User: What is the target?

Model: It is the carrier domain of the reducing polyketide synthase grgA from Penicillium sp. The site is a helical surface, and the binder is a nanobody.

User: Here are the sequences.

Target: AECLVILESCFALSLGNLLEIDPEQLDHNMPVANLGIDSLVAIRIREWFLREMGVDMPVLKIMSDTYSMSRMCDDALVEWRRLNKS

Starting nanobody: QVQLVESGGGLVQAGGSLRLSCAASGSTSGINAMGWYRQAPGKQRDFLAVIFAGGATYYADSVKGRFTISRDNAKNTAYLQMNSLKVEDTAVYYCAAYWFAEGAPKYWGQGTQVTVSS

This is the structural model for those sequences.
């Protein structure tokens, strides 16, 4: 829970800067596609997760009209834990 | 295994500044985030700041604007620059690291005391 909250907050800040939106105005439960992102922005989001988490989030999934920031971060943390299993 | 060693704590007057360091050693190649927490006597350990491998940061509201987290990836060291210190910042400050490769829980340092006098 704490790790998810920290990740969501960090991602929201980065996404807000990318889109020039106040991060505090972002609804974490609204699909990211509802912000009007295009494929170039989706690629930038994928690169953020690769760079910051080492987790690959596919562009098509990022652009899904049902895929929220909260779900995206939860999936990334699940995958991060999988990659960290012994 | 990862060992975290905090340093830079001490006594400082209110309004002053202090820079904490956290050096990670051991099998550090899997660390993808480092953070700082603090615990005042009788209170729960509180999140302060985190920095991810690519430099993305996030701060607790209570320290936003006064504290700055940074890291030196070549040295596997995270820093916490603390400015405009207040008496209520008095606490033991802990470094934490996220371990990437082994499925291990977060690693913690032993803590460093910061005391802010009026």
């Amino acid at each position: 829970a704490e790790c998810l909250v920290i990740l969501e907050s960090c991602f929201a800040l980065s996404l807000g800067n990318l889109l020039e939106i106040d991060p505090e105005q972002l609804d974490h439960n609204m699909p990211v596609a509802n912000l009007g992102i295009d494929s170039l922005v989706a690629i930038r989001i994928r690169e953020w997760f690769l760079r910051e988490m080492g987790v690959d989030m596919p562009v098509l999934k990022i652009m899904s009209d049902t895929y929220s920031m909260s779900r995206m971060c939860d999936d990334a943390l699940v995958e991060w834990r999988r990659l960290n299993k012994s | 295994q990862v060992q975290l060693v905090e340093s830079g704590g001490g006594l400082v007057q209110a309004g002053g500044s202090l820079r904490l360091s956290c050096a990670a050693s051991g099998s550090t190649s899997g660390i993808n985030a480092m953070g700082w927490y603090r615990q005042a006597p009788g209170k729960q350990r509180d999140f302060l700041a985190v920095i991810f491998a690519g430099g993305a940061t996030y701060y607790a509201d209570s320290v936003k604007g006064r504290f700055t987290i940074s890291r030196d990836n070549a040295k596997n060291t995270a820093y916490l620059q603390m400015n405009s210190l207040k008496v209520e910042d008095t606490a033991v400050y802990y470094c934490a690291a996220y371990w990437f490769a082994e499925g291990a829980p977060k690693y913690w340092g032993q803590g460093t005391q910061v005391t802010v006098s009026s």

How do they meet?

Model: All structures here are computed, and so is every judgment of whether a mutation strengthens, weakens or preserves binding. Numbering is sequential along each chain, not by an antibody scheme.

The binder's CDR2 lies against target Leu7, Ser9, Cys10, Trp48 and Glu52, and its CDR1 and CDR3 reach target Trp80. Binder framework residues meet target Glu2 and Ile6.

User: What happens with A56H and E102H?

Model: The variant is predicted to bind much more weakly than the starting design, and has no reliable pose. Binder Ala56, in CDR2, rests against target Trp48 and Glu52, while Glu102, in CDR3, has no lasting contact. A histidine ring may crowd position 56, but the two effects cannot be separated.

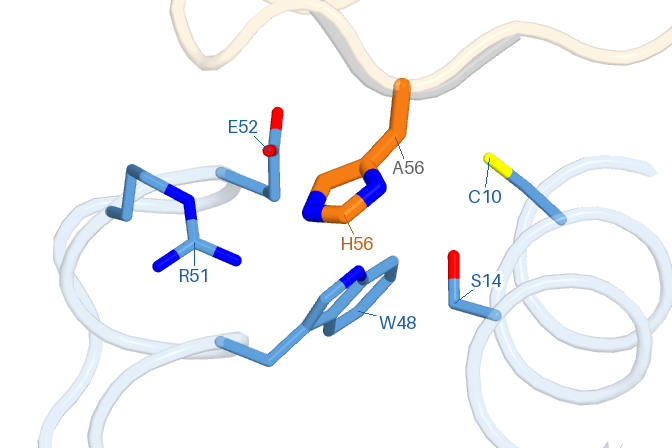
A56H overlaid on the earlier pose near target Trp48 and Glu52, with the old side chain gray, the new one orange and target residues blue. Dashes in these pictures mark polar contacts in a single prediction; the text counts only contacts that most of the models share.

User: And G54N, in CDR2?

Model: Predicted binding is much weaker, with no dependable pose. Binder Gly54 hydrogen-bonds through its backbone to target Glu52. Glycine permits backbone angles that other residues find costly, so asparagine may distort this turn.

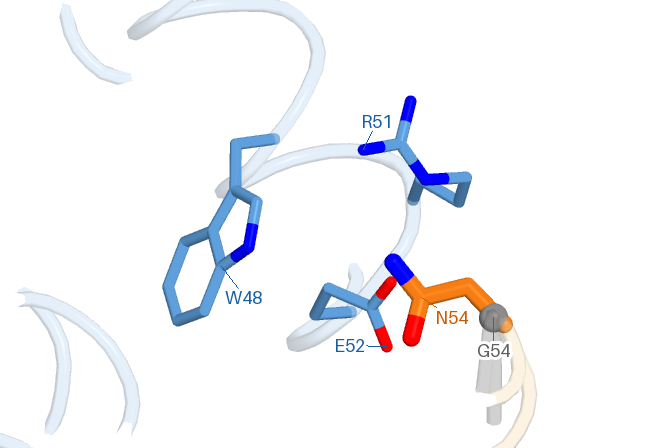
G54N overlaid on the earlier pose near target Trp48, Arg51 and Glu52.

User: What about F52L with G54S?

Model: This pair is also predicted to bind much more weakly, and its placement is uncertain. Binder Phe52, in CDR2, contacts target Leu7, Cys10 and Glu52. Leucine has less reach and serine replaces the flexible glycine, so either could be responsible.

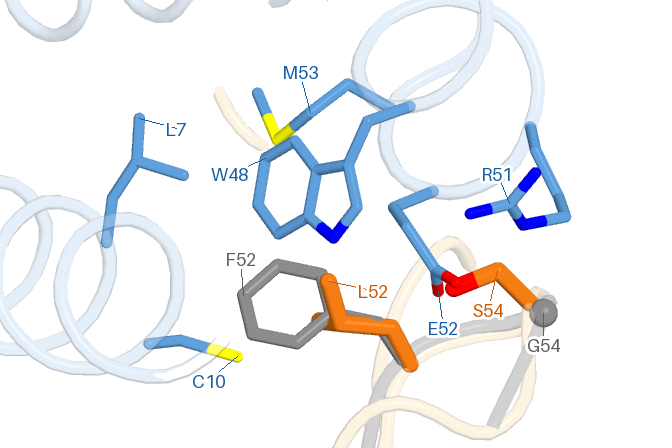
F52L and G54S overlaid on the earlier pose near target Leu7, Cys10 and Glu52.

User: How do A56L and E102F fare?

Model: Much weaker binding is predicted, without a trustworthy pose. Both mutations add hydrophobic bulk, one where the binder already meets target Trp48 and the other where it has no regular contact. Neither can be singled out here.

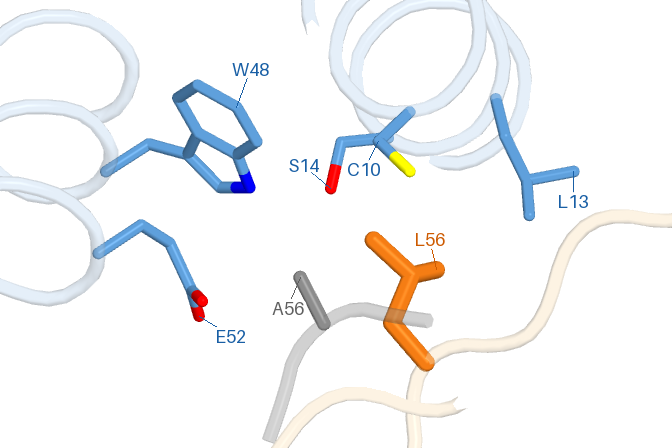
A56L beside target Cys10, Trp48 and Glu52.

User: What about T57I with G103I?

Model: The variant is predicted to bind more weakly. Binder Thr57, in CDR2, only grazes target Cys10 and Leu13, and Gly103, in CDR3, has no stable contact. The isoleucines might restrict the loops, but no clear pose emerges to show it.

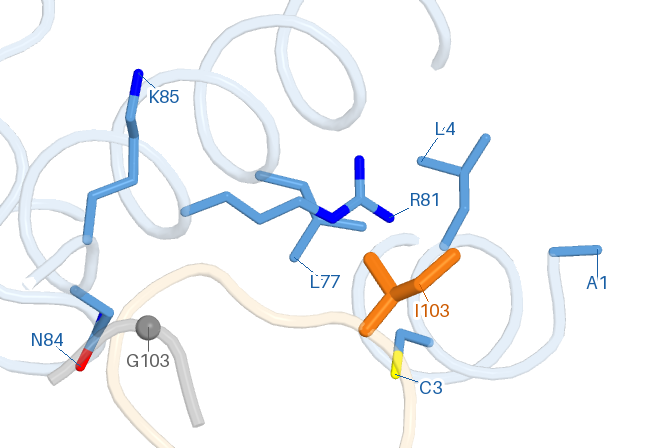
G103I overlaid on the earlier pose near target Cys3, Arg81 and Asn84.

User: And G103Y alone?

Model: Predicted binding weakens, again without a settled pose. Binder Gly103 has no regular contact to lose, so its flexibility or small size may be what matters.

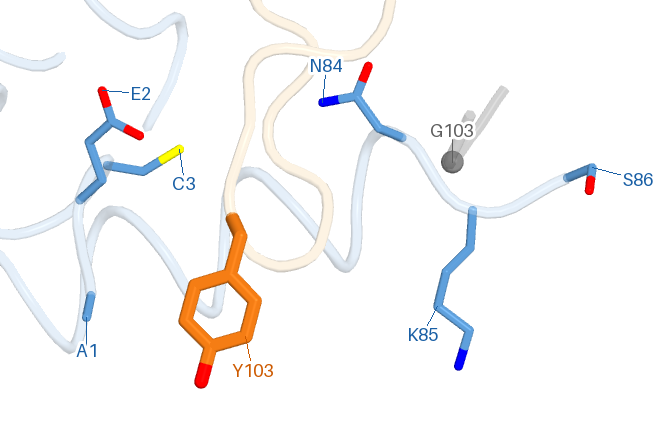
G103Y overlaid on the earlier pose near target Ala1, Glu2 and Cys3.

User: What does E102P do?

Model: It is predicted to make binding much weaker, and the pose becomes unreliable. The contacts don't explain this, since binder Glu102 has no lasting ones. Proline removes a charge and constrains the backbone, and either change could unsettle CDR3.

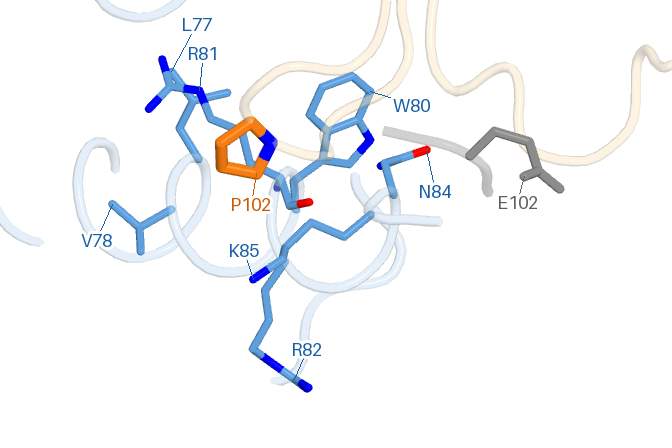
E102P overlaid on the earlier pose near target Trp80 and Arg81.

User: How about A56V?

Model: This variant is predicted to bind much more weakly, with no convincing pose. Valine adds just two methyl groups to the binder, suggesting very little spare room against target Trp48 and Glu52.

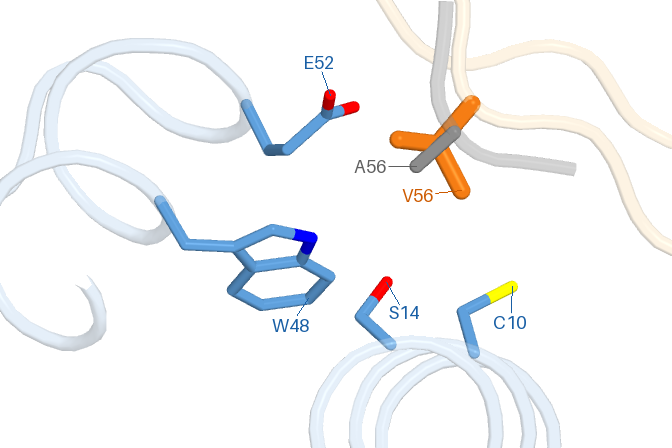
A56V beside target Cys10, Ser14, Trp48 and Glu52.

User: And A56L by itself?

Model: Again the prediction is much weaker binding and an uncertain pose. Leucine thus needs no accompanying E102F to do harm. It may hold the binder's CDR2 too far out to hydrogen-bond with target Glu52.

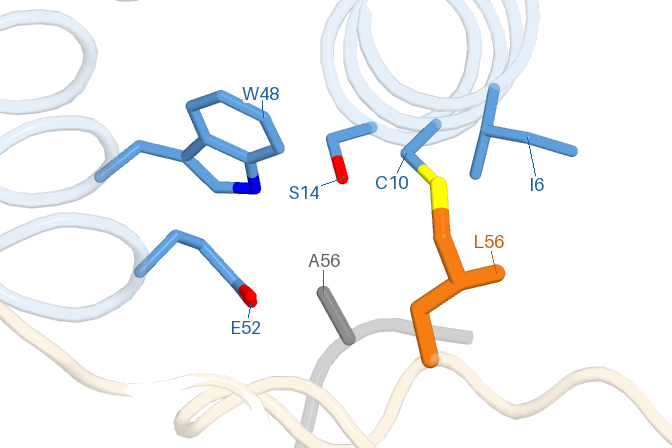
A56L beside target Ile6, Cys10, Trp48 and Glu52.

User: What about A53I?

Model: It is predicted to bind much more tightly and becomes the best design so far. Binder Ala53, in CDR2, only brushes target Arg51 and Glu52, whereas isoleucine packs against Glu52. Even glutamate has a nonpolar stretch, and covering it probably supports the neighbouring backbone hydrogen bonds.

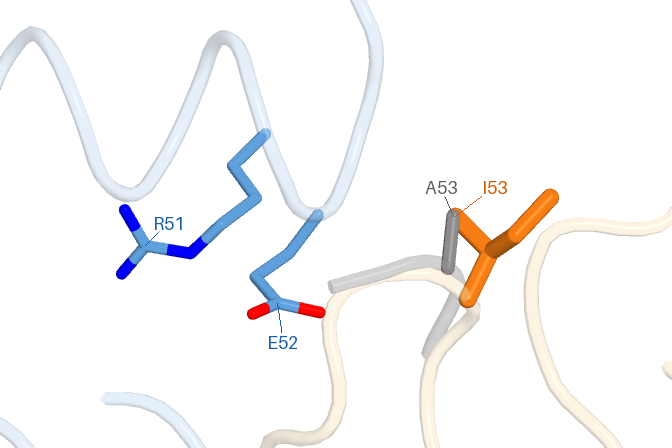
A53I beside target Arg51 and Glu52.

User: With Ile53 in place, what do A56S and W99N do?

Model: Predicted binding is about the same, so neither is kept. Binder Ser56 retains alanine's contacts and adds hydrogen bonds to target Trp48 and Glu52. In CDR3, Asn99 lies against target Trp80 as tryptophan does, and Gly103 gains a backbone hydrogen bond to target Ala1. The extra bonds bring no net benefit, perhaps because they replace bonds to water.

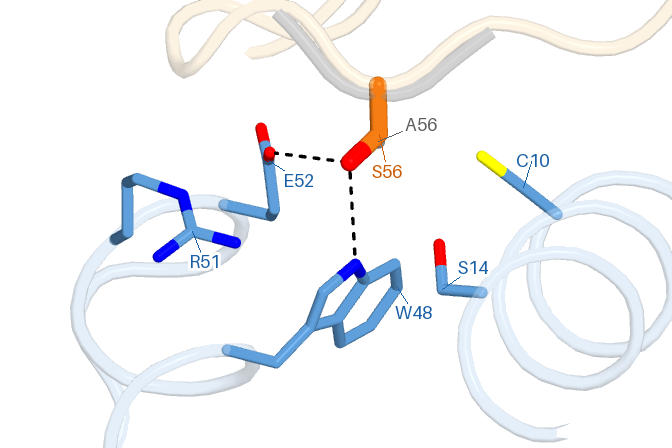
A56S beside target Ser14, Trp48 and Glu52.

User: And W99N with A101G?

Model: The pair is predicted to bind more weakly than the best design so far. Binder Trp99 packs against target Trp80, which asparagine now only skims. At CDR3 position 101, alanine and glycine both lightly touch target Trp80 and Arg81. Lost aromatic packing is a plausible cause, though neither mutation is isolated.

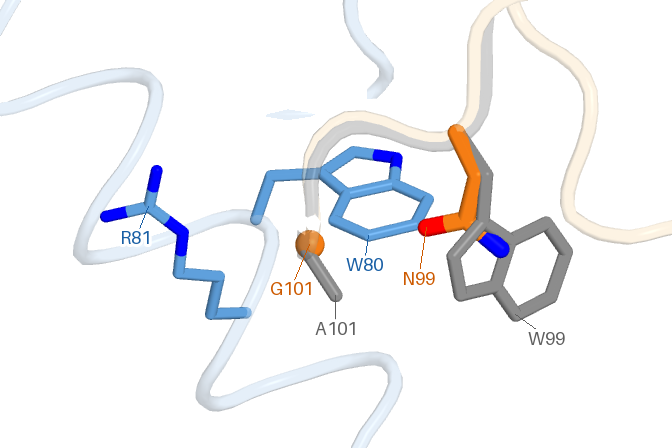
W99N and A101G beside target Trp80 and Arg81.

User: What happens with F52M?

Model: Tighter binding is predicted, making this the best design so far. Binder Met52 keeps the contacts with target Leu7, Cys10 and Glu52, and trades Ile6 for Trp48. Its flexible chain may fit between the helices better than a rigid ring.

The wider interface shifts too. Binder Glu102 now packs against target Arg81, and Lys106 forms a salt bridge with target Glu2. Binder Asn32 loses its hydrogen bond to target Trp80, while Phe47 and Tyr98 lose their packing against target Ile6 and Cys3, respectively.

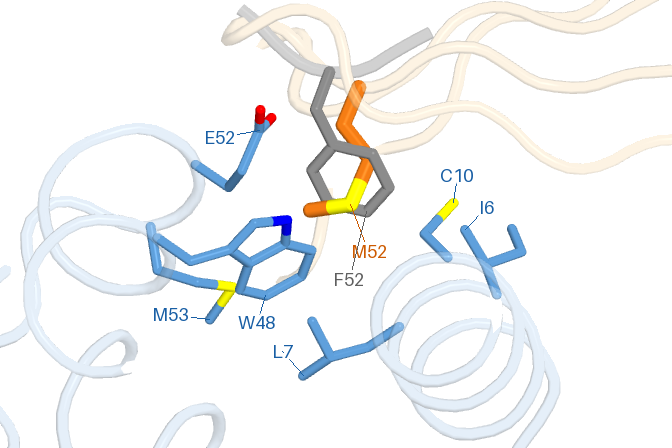
F52M beside target Ile6, Leu7, Cys10, Trp48 and Glu52.

User: Carrying Met52 and Ile53, how does A104P do?

Model: It is predicted to bind more weakly. Binder Ala104, in CDR3, has no persistent contact, and proline only grazes target Glu2. That doesn't explain the decline, though a stiffer loop might.

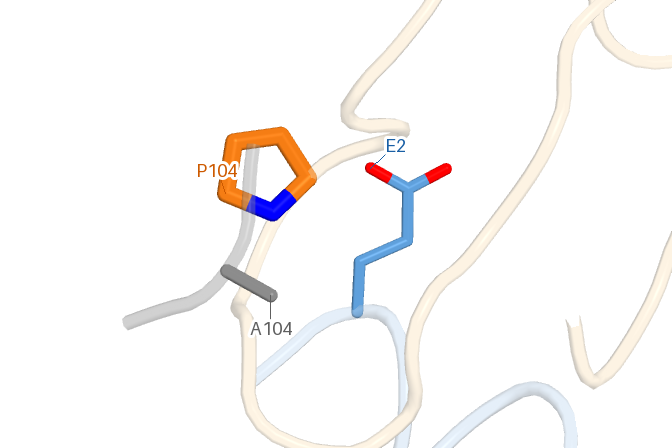
A104P beside target Glu2, with the old binder overlaid on the new pose.

User: What about A56S alone?

Model: Predicted binding becomes much weaker. Binder Ser56 adds hydrogen bonds to target Ser14, Trp48 and Glu52, but Tyr58 loses its packing against target Cys10. The binder's Glu102 and Lys106 also lose their contacts with target Arg81 and Glu2. Accommodating the hydroxyl may shift the binder at a cost the new bonds cannot repay.

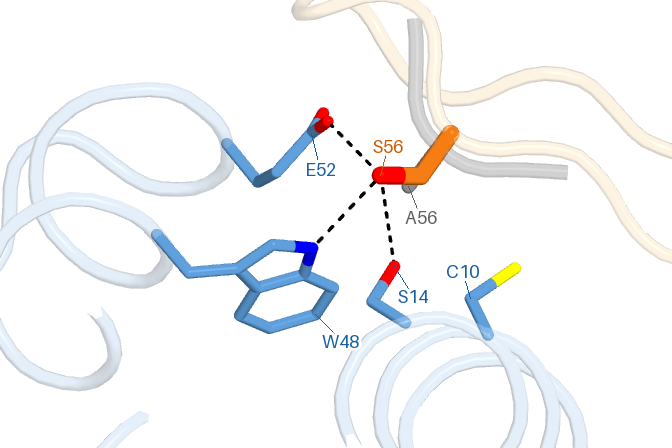
A56S beside target Cys10, Ser14, Trp48 and Glu52.

User: And F100Y, in CDR3?

Model: The variant is predicted to bind much more weakly. Binder Phe100 nestles among target Cys3, Met53, Leu77 and Trp80. Tyrosine keeps that packing but loses the backbone hydrogen bond to target Arg81. Binder Gly103 gains a backbone bond to target Cys3, while the Glu102 and Lys106 contacts disappear. A hydroxyl probably suits this nonpolar pocket poorly.

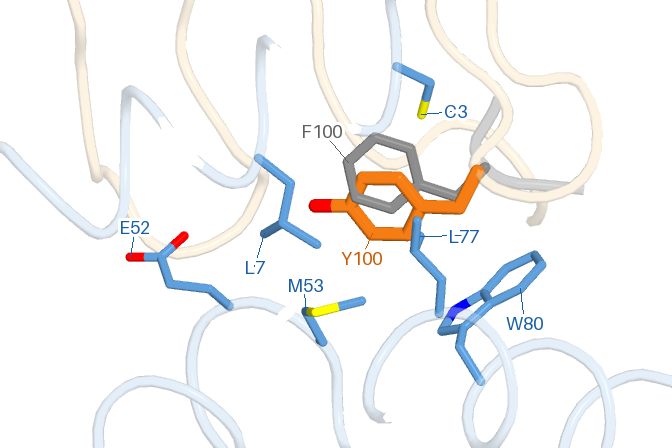
F100Y among target Cys3, Met53, Leu77 and Trp80.

User: What if V50I accompanies F100Y?

Model: Much weaker binding is still predicted. At CDR2 position 50, isoleucine contacts target Ile6 just as valine does. Binder Tyr100 keeps the backbone bond to target Arg81 this time, so losing that bond is unlikely to be tyrosine's whole problem. Both tyrosine variants lose the binder's Glu102 and Lys106 contacts.

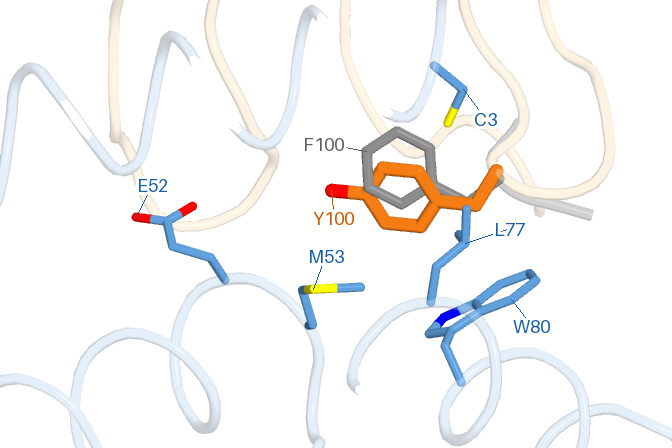
F100Y beside target Cys3, Glu52, Met53, Leu77 and Trp80.

User: How do A56S and W99N fare with Met52 present?

Model: They are predicted to bind more weakly than the best design so far. Binder Ser56 hydrogen-bonds to target Trp48 and Glu52, and Pro105 gains packing against target Glu2, but the Tyr58, Glu102 and Lys106 losses seen with serine alone recur. Binder Trp99 only brushes target Cys3 in this design, and asparagine brushes Cys3 and Trp80. The decline is smaller than with A56S alone, hinting that Asn99 helps here.

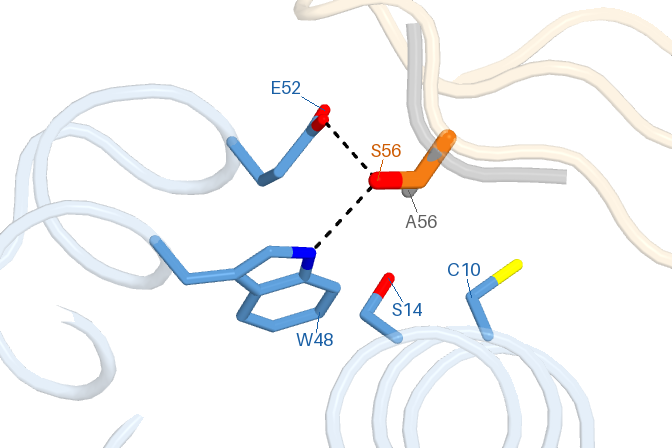
A56S near target Cys10, Ser14, Trp48 and Glu52.

User: And W99N with A101G, with Met52 present?

Model: The pair is predicted to bind more tightly and becomes the best design so far. Binder Asn99 adds a faint touch on target Trp80 to the one on Cys3, and Gly101 skims target Trp80 and Arg81 as alanine does. These contacts hardly explain the gain, and neither mutation can take sole credit.

The same pair is unfavorable alongside binder Phe52, where Trp99 packs against target Trp80. With Met52 that packing is already gone, so replacing the tryptophan may cost less.

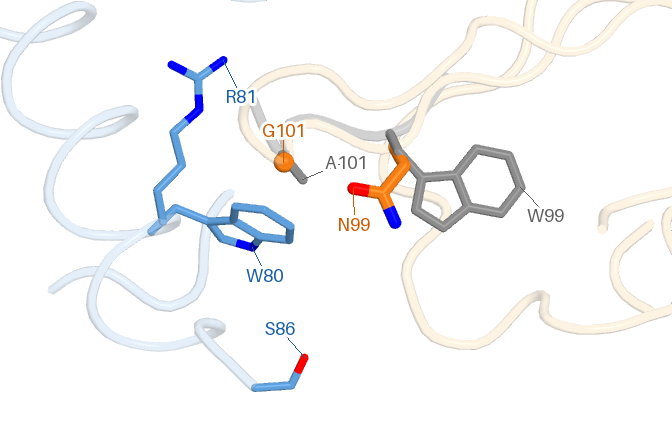
A101G and W99N beside target Trp80, Arg81 and Ser86.

User: Which design is best overall?

Model: That last variant, carrying F52M, A53I, W99N and A101G. It is predicted to bind much more tightly than the starting design, with a confidently modelled interface.

Final sequence: QVQLVESGGGLVQAGGSLRLSCAASGSTSGINAMGWYRQAPGKQRDFLAVIMIGGATYYADSVKGRFTISRDNAKNTAYLQMNSLKVEDTAVYYCAAYNFGEGAPKYWGQGTQVTVSS

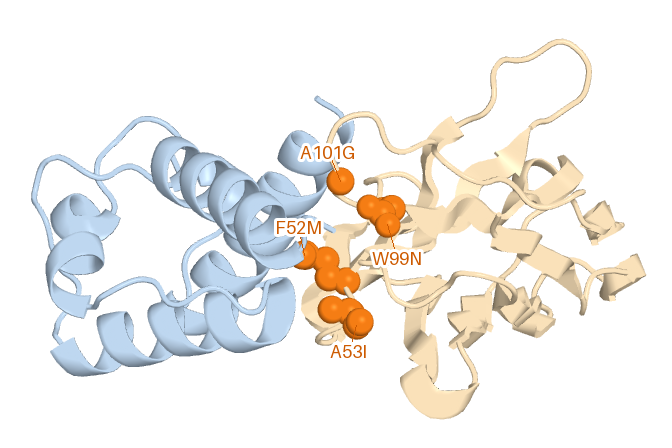
The final complex, with the target pale blue, the binder pale orange and side chains that differ from the start as orange spheres.

User: What does this target want from a binder?

Model: The predictions favor a compact CDR2 whose backbone at positions 54 to 56 hydrogen-bonds to target Glu52. They favor glycine at 54, alanine at 56, a larger hydrophobic isoleucine at 53, and flexible methionine at 52 against target Leu7, Cys10 and Trp48. Binder Val50 covers target Ile6, and Tyr58 covers target Ser9 and Cys10.

In CDR3, they favor phenylalanine at 100, among target Cys3, Met53, Leu77 and Trp80, with Glu102 against target Arg81. Target Glu2 takes hydrogen bonds from binder Tyr37 and Tyr98 and a salt bridge from Lys106. Asn99 and Gly101 are favored together only once Met52 is present. Binder Asp61 remains near target Glu24, a like-charge pairing that no variant addresses.

The predictions argue against replacing the binder's Gly54 or Gly103, and against bulk at 56, tyrosine at 100 and proline at 102 or 104. Serine at 56 is at best neutral despite its extra hydrogen bonds, so a mutation is best judged by what it does to the whole interface.